The target was a flavin reductase-like domain-containing protein from Chloroflexota, possibly just one domain of it: MPVSAEMLRQAMRNWTTGVSVVTSCANGVCHGMTVNSFTSVSLDPPLVTVTLNRNTRTQALVAQSGVFGVTILREGQEAISKRFAGHSTEAVDRLAGLETFHLVTGVPLLKDGLVALDCRVVYEYPLPNSVLYIAEVLAIQSGEPGQPLVYHNRTYHKLVR

The starting binder was a nanobody (VHH) of 124 residues: QVQLVESGGGLVQAGGSLRLSCAASRRIDDDYVMAWFRQAPGKEREFVAKIWWIDGGTTYGDSVKGRFTISRDKGKNTVYLQMDSLKPEDTAVYYCAAAPVGRPARYAEYYDYWGQGTQVTVSS

Predicted complex (target, then binder):
């Protein structure tokens, strides 16, 4: 039997990740979504990847503008993670009321995360239900030192020393 | 090596429609993106639309979204641009372009192959 989507979903619940929020803007419209597909793939040149589902507003903005921000969340930011992980509706502005800042691309980055990365897409690769983006990191802003928000088996955790 | 030939340009009244075609000289591989760009007099070349050959995934430039539709016919090795609700601002030479997937499709400098262009003129 070939591997089913449900088999893979269950297997991947054993993979532990940090939590990030990807943001983007096009033509004055901005949106963001929580992802755990973020990874670093090169230091020189400085490249990161994210995979975004095609039926999301954030993916559409990245496709349009060619830029995105990544904010790596800290311990205690579960509410931020849940805020950007829900269903996106046109009536809900996930960014409203949140403190943000900009670096070089004009994309809003969330304040108070562990680190923010401001990125320009250099590769976009179509997958059946998503797009894999590889992006050059143009600028980095570190927040206060602290512990990461950890995600495992559909639950938030903290690092244990 | 691929050659691209556009057709279907012409003069049309505002509010009207046109359909452009772009035929490729050989079969387009599934790992290609096809795109339309346009250039109005005195302006830089502007991204209009792209389509991934493998699955038909599309992206549109802001000025044409909702009015233009890119499509392809893999059997005829042809990409189309259906242009509805045309405005005088759509007057331009329209170019077909092709490149392997990977680089962002909205940027003209990443396209390896270009057609000669076809003139579209929208009168008021």
């Amino acid at each position: 039997m070939p591997v089913s989507a449900e088999m893979l979903r269950q297997a991947m619940r054993n993979w532990t990740t940090g939590v990030s929020v990807v943001t983007s803007c096009a033509n004055g419209v901005c949106h963001g979504m929580t992802v755990n597909s973020f990874t670093s793939v090169s230091l020189d040149p400085p490249l990161v990847t994210v995979t975004l589902n095609r039926n999301t507003r954030t993916q559409a903005l990245v496709a349009q503008s060619g830029v995105f921000g990544v904010t790596i969340l800290r311990e205690g930011q579960e509410a931020i993670s849940k805020r950007f992980a829900g269903h996106s509706t046109e009536a809900v502005d996930r960014l409203a009321g949140l403190e943000t800042f900009h670096l070089v691309t004009g994309v809003p980055l969330l304040k108070d995360g562990l680190v923010a990365l401001d990125c320009r897409v250099v590769y976009e690769y179509p997958l059946p239900n998503s797009v894999l983006y590889i992006a050059e990191v143009l600028a980095i802003q570190s927040g206060e030192p602290g512990q990461p928000l950890v995600y495992h088996n559909r639950t938030y955790h903290k690092l244990v020393r | 090596q691929v050659q691209l030939v556009e057709s279907g340009g012409g003069l049309v009244q505002a509010g009207g429609s046109l359909r452009l075609s772009c035929a490729a000289s050989r079969r387009i591989d599934d790992d290609y993106v096809m795109a339309w760009f346009r250039q109005a007099p005195g302006k830089e070349r502007e991204f209009v639309a792209k389509i991934w050959w493998i699955d038909g995934g599309t992206t549109y430039g802001d000025s044409v979204k909702g009015r233009f539709t890119i499509s392809r016919d893999k059997g005829k090795n042809t990409v189309y641009l259906q242009m509805d609700s045309l405005k005088p601002e759509d007057t331009a030479v329209y170019y077909c372009a092709a490149a392997p997937v990977g680089r962002p499709a909205r940027y003209a400098e990443y396209y390896d192959y270009w057609g000669q262009g076809t003139q579209v003129t929208v009168s008021s």

The site comprised the target's strand from Val121 to Leu127, the helical residues Ala63 to Ser65, and the loop residues Asn27, Arg54 and Gly66. The binder's CDR3 lay along the strand, its CDR2 reached Arg54, and its framework met Asn27 and Gln64. Numbering is sequential along each chain and follows no antibody scheme. All structures and binding effects here were computed, not measured, and may be mistaken.

The first step changed the binder's glycine 57 to serine, and the variant was predicted to bind far less strongly. Gly57, in CDR2, had only grazed the target's Arg54, yet with serine no reliable pose emerged. Glycine allows backbone shapes that other residues resist, and the loop may have needed one.

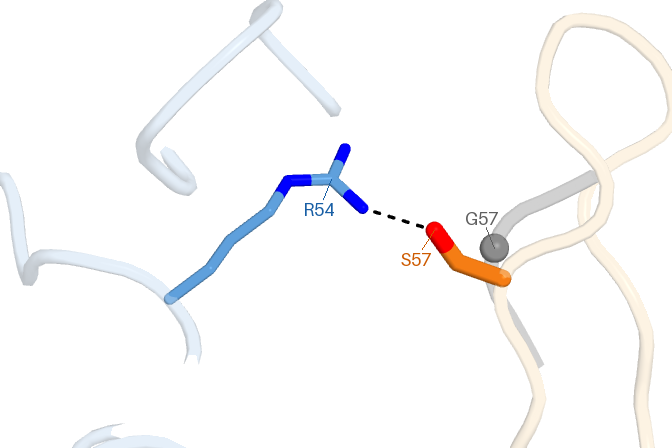
Glycine 57 to serine near the target's Arg54, with the old side chain gray, the new one orange and target residues blue. The close-ups each come from a single predicted structure, whose polar contacts are dashed; the text follows the consensus of the predictions, so the two can differ.

With tyrosine 107 to phenylalanine, predicted affinity stayed about level with the running best, so the starting design was retained. This CDR3 tyrosine had brushed the target's Ser65, while phenylalanine made no lasting contact. Elsewhere, the binder's Val101 gained packing on the target's Pro126, and the binder's Arg106 lost its hydrogen bond to the target's Ala63 backbone. The hydroxyl appeared dispensable.

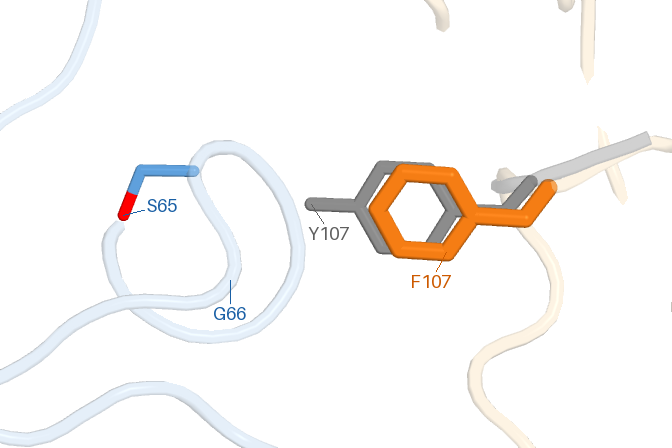
Tyrosine 107 to phenylalanine, with the target's Ser65 and Gly66.

Against the running best, alanine 99 to lysine was computed to be far better, and it was carried forward. Neither residue at this CDR3 position kept contact with the target. However, the binder's Val101 now packed on the target's Tyr125 and Pro126, and its Arg103 hydrogen-bonded to the target's Val122 backbone, while its Arg106 lost the bond to Ala63. Lysine may have acted indirectly, settling the loop against the strand.

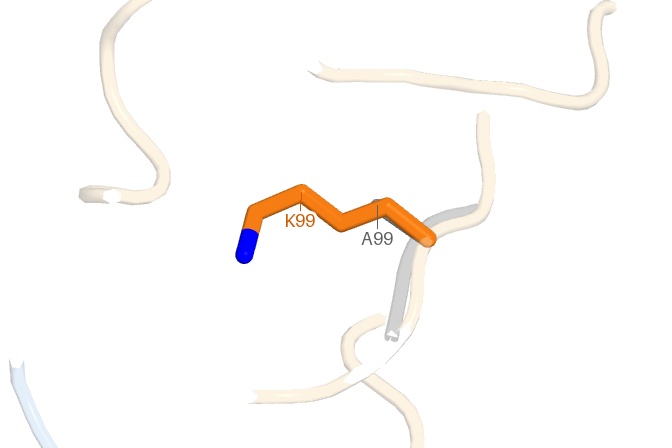
Alanine 99 to lysine, with no target residue near enough to draw.

The arginine 103 to threonine variant was expected to bind less strongly and was dropped. Arginine had hydrogen-bonded to the target's Val122 backbone and to Tyr123, also lying against that tyrosine. Threonine only skimmed Val122, Tyr123 and Glu124, probably being too short to replace those interactions.

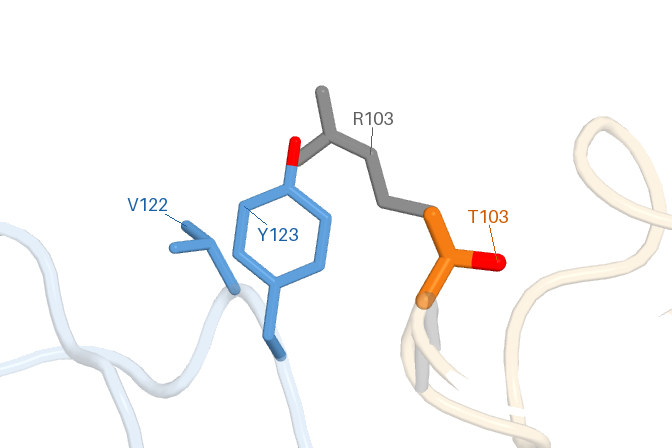
Arginine 103 to threonine, with the target's Val122 and Tyr123.

Changing aspartate 55 to arginine sank the modelled affinity far below the running best. The CDR2 aspartate had formed a salt bridge with the target's Arg54. Arginine packed on Arg54, Pro126, Leu127 and Pro128, but put positive charge beside positive charge. The wider contact apparently could not offset trading attraction for repulsion.

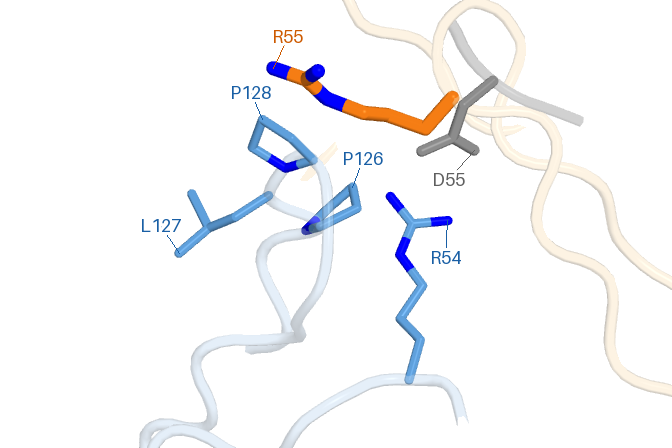
Aspartate 55 to arginine, with the target's Arg54, Pro126, Leu127 and Pro128.

Compared with the running best, proline 104 to serine came out far worse in the prediction. Proline had rested on the target's Val121 and Val122. Serine made a backbone-to-backbone hydrogen bond with Val122 instead, and the binder's Arg103 lost its own bond there. The ring likely supplied both nonpolar contact and a stiffness that positioned its neighbor.

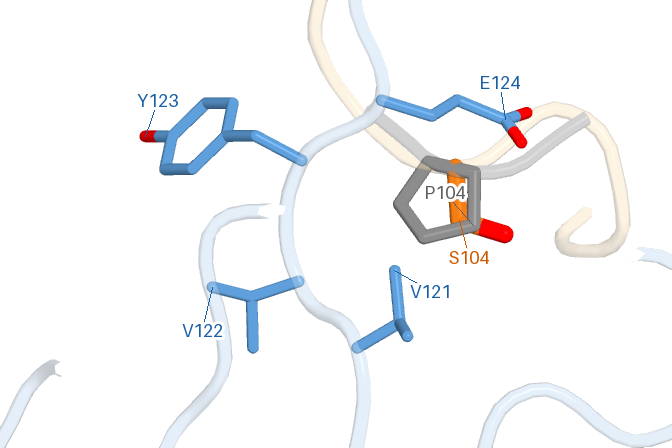
Proline 104 to serine, with the target's Val121 through Glu124.

The proline 104 to histidine variant was predicted to bind much more weakly, and proline stayed. Histidine hydrogen-bonded to the backbone of the target's Val62 and Ala63 and packed on Gly66, Val121 and Glu124. Again the binder's Arg103 lost its bond to Val122, suggesting that proline's hold on the loop shape mattered more than extra contacts.

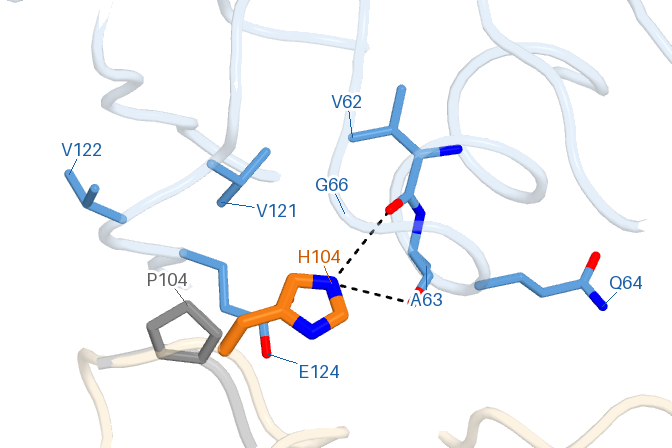
Proline 104 to histidine, with target residues including Val62, Ala63, Gly66, Val121 and Glu124.

With glycine 57 to tyrosine, expected affinity fell far below the running best. Tyrosine exchanged glycine's faint contact with the target's Arg54 for a hydrogen bond to Gln59, which does not explain the loss. Since both a small and a large side chain fared badly, the position probably depended on glycine's flexibility or lack of bulk.

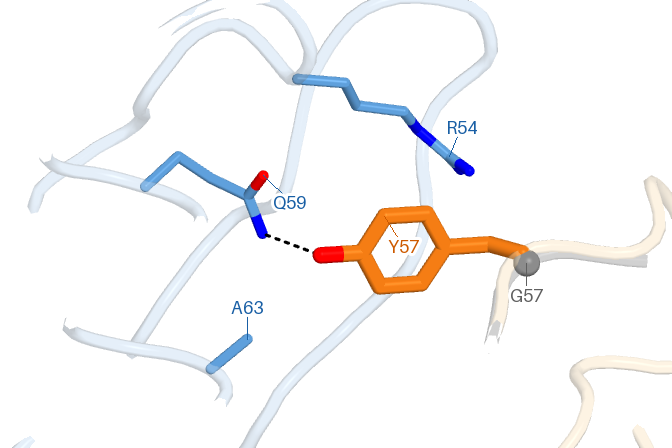
Glycine 57 to tyrosine, with the target's Arg54, Gln59 and Ala63.

Set against the running best, glycine 102 to arginine was modelled as far worse. Gly102 had joined CDR3 to the target's strand through a backbone-to-backbone hydrogen bond with Glu124, and the variant could not be placed with confidence. So close an approach may have left no room for a long side chain, even one opposite in charge to the glutamate.

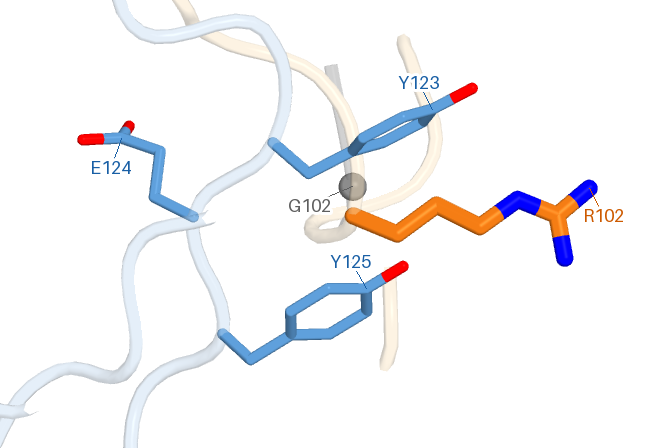
Glycine 102 to arginine, with the target's Tyr123, Glu124 and Tyr125.

The aspartate 55 to glutamate variant was computed to bind far less strongly. Glutamate kept the negative charge and lay against the target's Arg54 and Pro126, but the salt bridge disappeared. Its extra methylene presumably carried the carboxylate out of position, so charge alone was not enough.

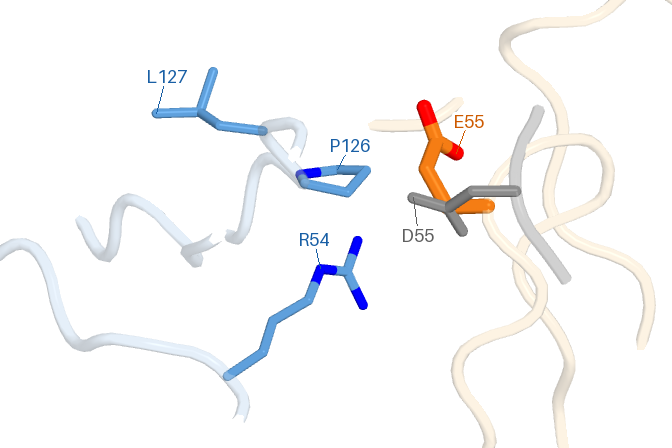
Aspartate 55 to glutamate, with the target's Arg54, Pro126 and Leu127.

Changing alanine 105 to histidine raised predicted affinity above the running best, and the substitution joined Lys99. Alanine had offered only a hydrogen bond from its backbone to the target's Glu124. Histidine preserved it, packed on Glu124, and added hydrogen bonds to that residue and to the target's Ala63 backbone. Its polar ring seemed well suited to linking strand and helix.

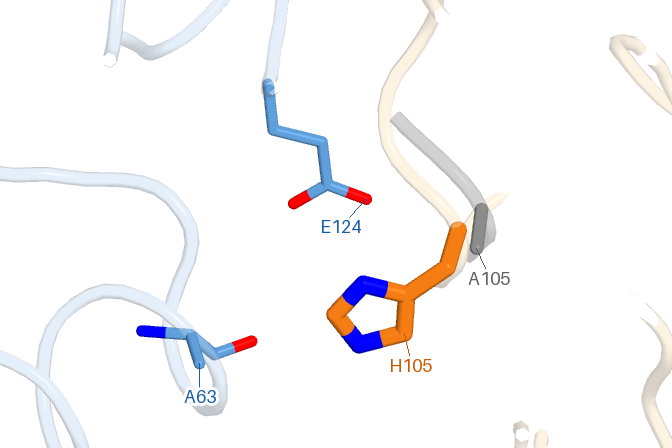
Alanine 105 to histidine, with the target's Ala63 and Glu124.

Relative to this running best, valine 101 to phenylalanine was predicted to be worse and was set aside. Both side chains packed on the target's Tyr125 and Pro126, so the contacts gave no clear reason. The compact valine may simply have fitted better.

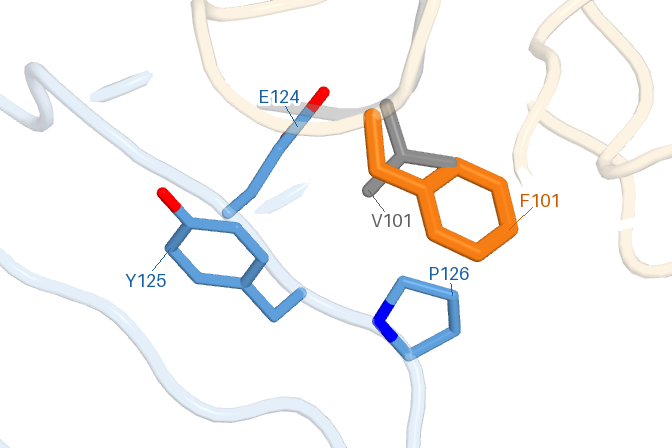
Valine 101 to phenylalanine, with the target's Glu124, Tyr125 and Pro126.

The arginine 103 to tyrosine variant was expected to bind more weakly. Tyrosine still lay against the target's Tyr123, but lacked arginine's hydrogen bond to the Val122 backbone. Threonine had lost that bond too, pointing to the value of arginine's long, flexible hydrogen-bond donor.

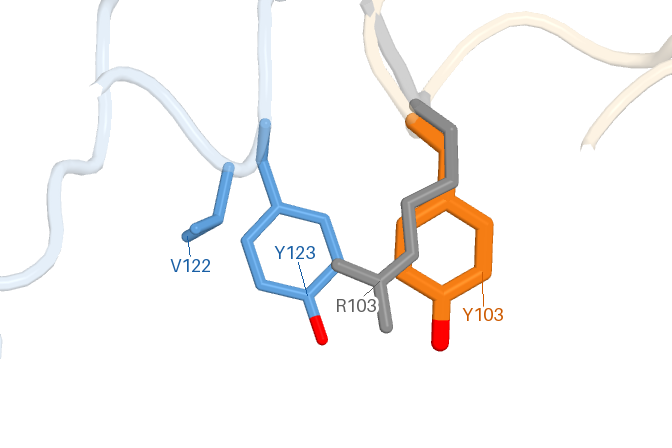
Arginine 103 to tyrosine, with the target's Val122 and Tyr123.

With arginine 106 to leucine, modelled affinity rose above the running best, and leucine was kept alongside Lys99 and His105. By then, this CDR3 arginine had been hydrogen-bonding to the target's Gln64 backbone and packing on Ser65. Leucine packed on both. The binder's Thr59 also gained contact with Gln64, while its Asp62 lost a hydrogen bond to it. Snug packing against the helix seemed to outweigh the lost polar bonds.

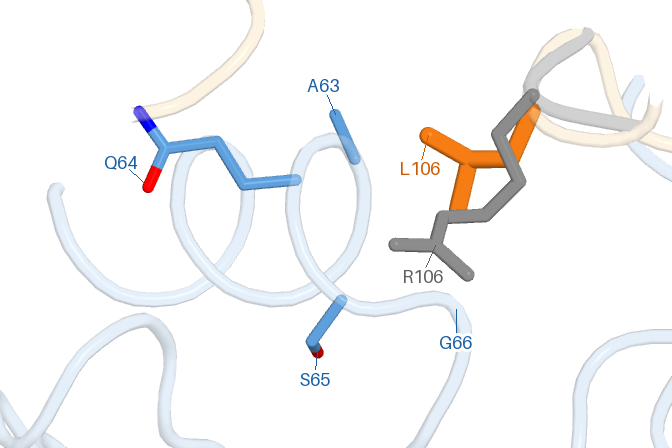
Arginine 106 to leucine, with the target's Ala63 through Gly66.

Against the running best, tryptophan 52 to arginine was computed to be far worse. The CDR2 tryptophan had covered the target's Glu124 and Pro126, whereas arginine yielded no dependable pose. A flexible, charged chain was probably a poor replacement for the broad ring, particularly near the target's positive Arg54.

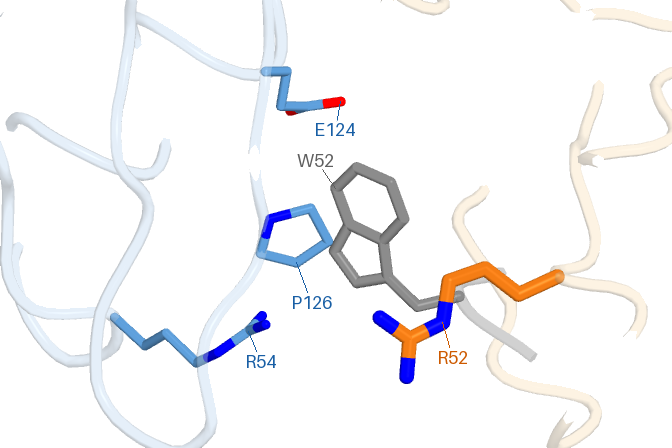
Tryptophan 52 to arginine, with the target's Arg54, Glu124 and Pro126.

The aspartate 55 to valine variant was predicted to bind far less strongly, and aspartate was retained. Uncharged valine could not form the salt bridge with the target's Arg54, and the model found no convincing pose. Every replacement tried here had given up that bridge, which suggested it was an anchor.

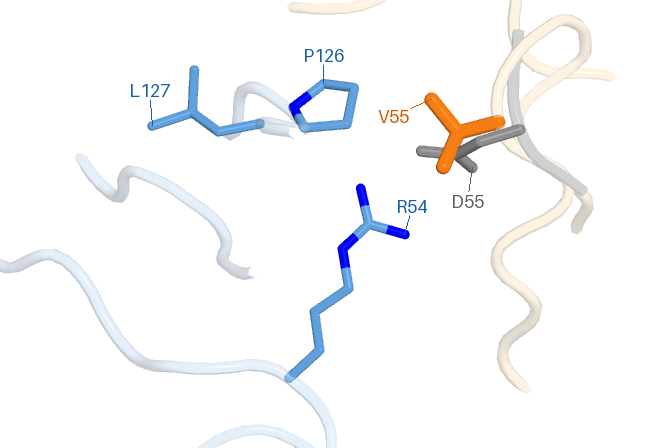
Aspartate 55 to valine, laid onto the earlier design's pose, with the target's Arg54, Pro126 and Leu127.

The best design overall combined alanine 99 to lysine, alanine 105 to histidine and arginine 106 to leucine. It was predicted to bind far better than the start, with a confidently modelled interface: QVQLVESGGGLVQAGGSLRLSCAASRRIDDDYVMAWFRQAPGKEREFVAKIWWIDGGTTYGDSVKGRFTISRDKGKNTVYLQMDSLKPEDTAVYYCAAKPVGRPHLYAEYYDYWGQGTQVTVSS

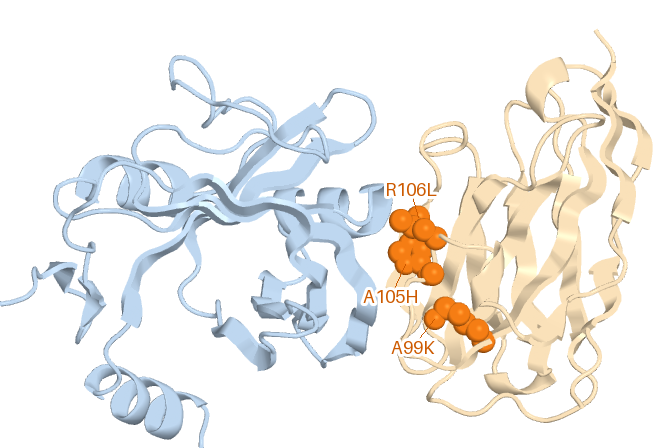
The whole final complex, with the target pale blue, the binder pale orange and the side chains that differ from the start as orange spheres.

For this target, the predictions favored a CDR3 fitted closely to the strand. That meant a compact nonpolar Val101 on the target's Tyr125 and Pro126, Gly102 pairing with the Glu124 backbone, a long donor in Arg103 reaching Val122 and Tyr123, and a rigid Pro104 on Val121 and Val122. Toward the helix, they favored a hydrogen-bonding ring in His105, between the target's Glu124 and Ala63, and an aliphatic Leu106 against Gln64 and Ser65. Lys99 helped without steady contact of its own, while position 107 accepted either tyrosine or phenylalanine.

In CDR2, the predictions favored the broad aromatic Trp52 over the target's Glu124 and Pro126, and the short acidic Asp55 paired with its Arg54. They argued against adding side chains at the binder's Gly57 or Gly102, putting arginine at 52, altering the charge or length of Asp55, enlarging Val101, or giving up Arg103 or Pro104, even in return for new contacts.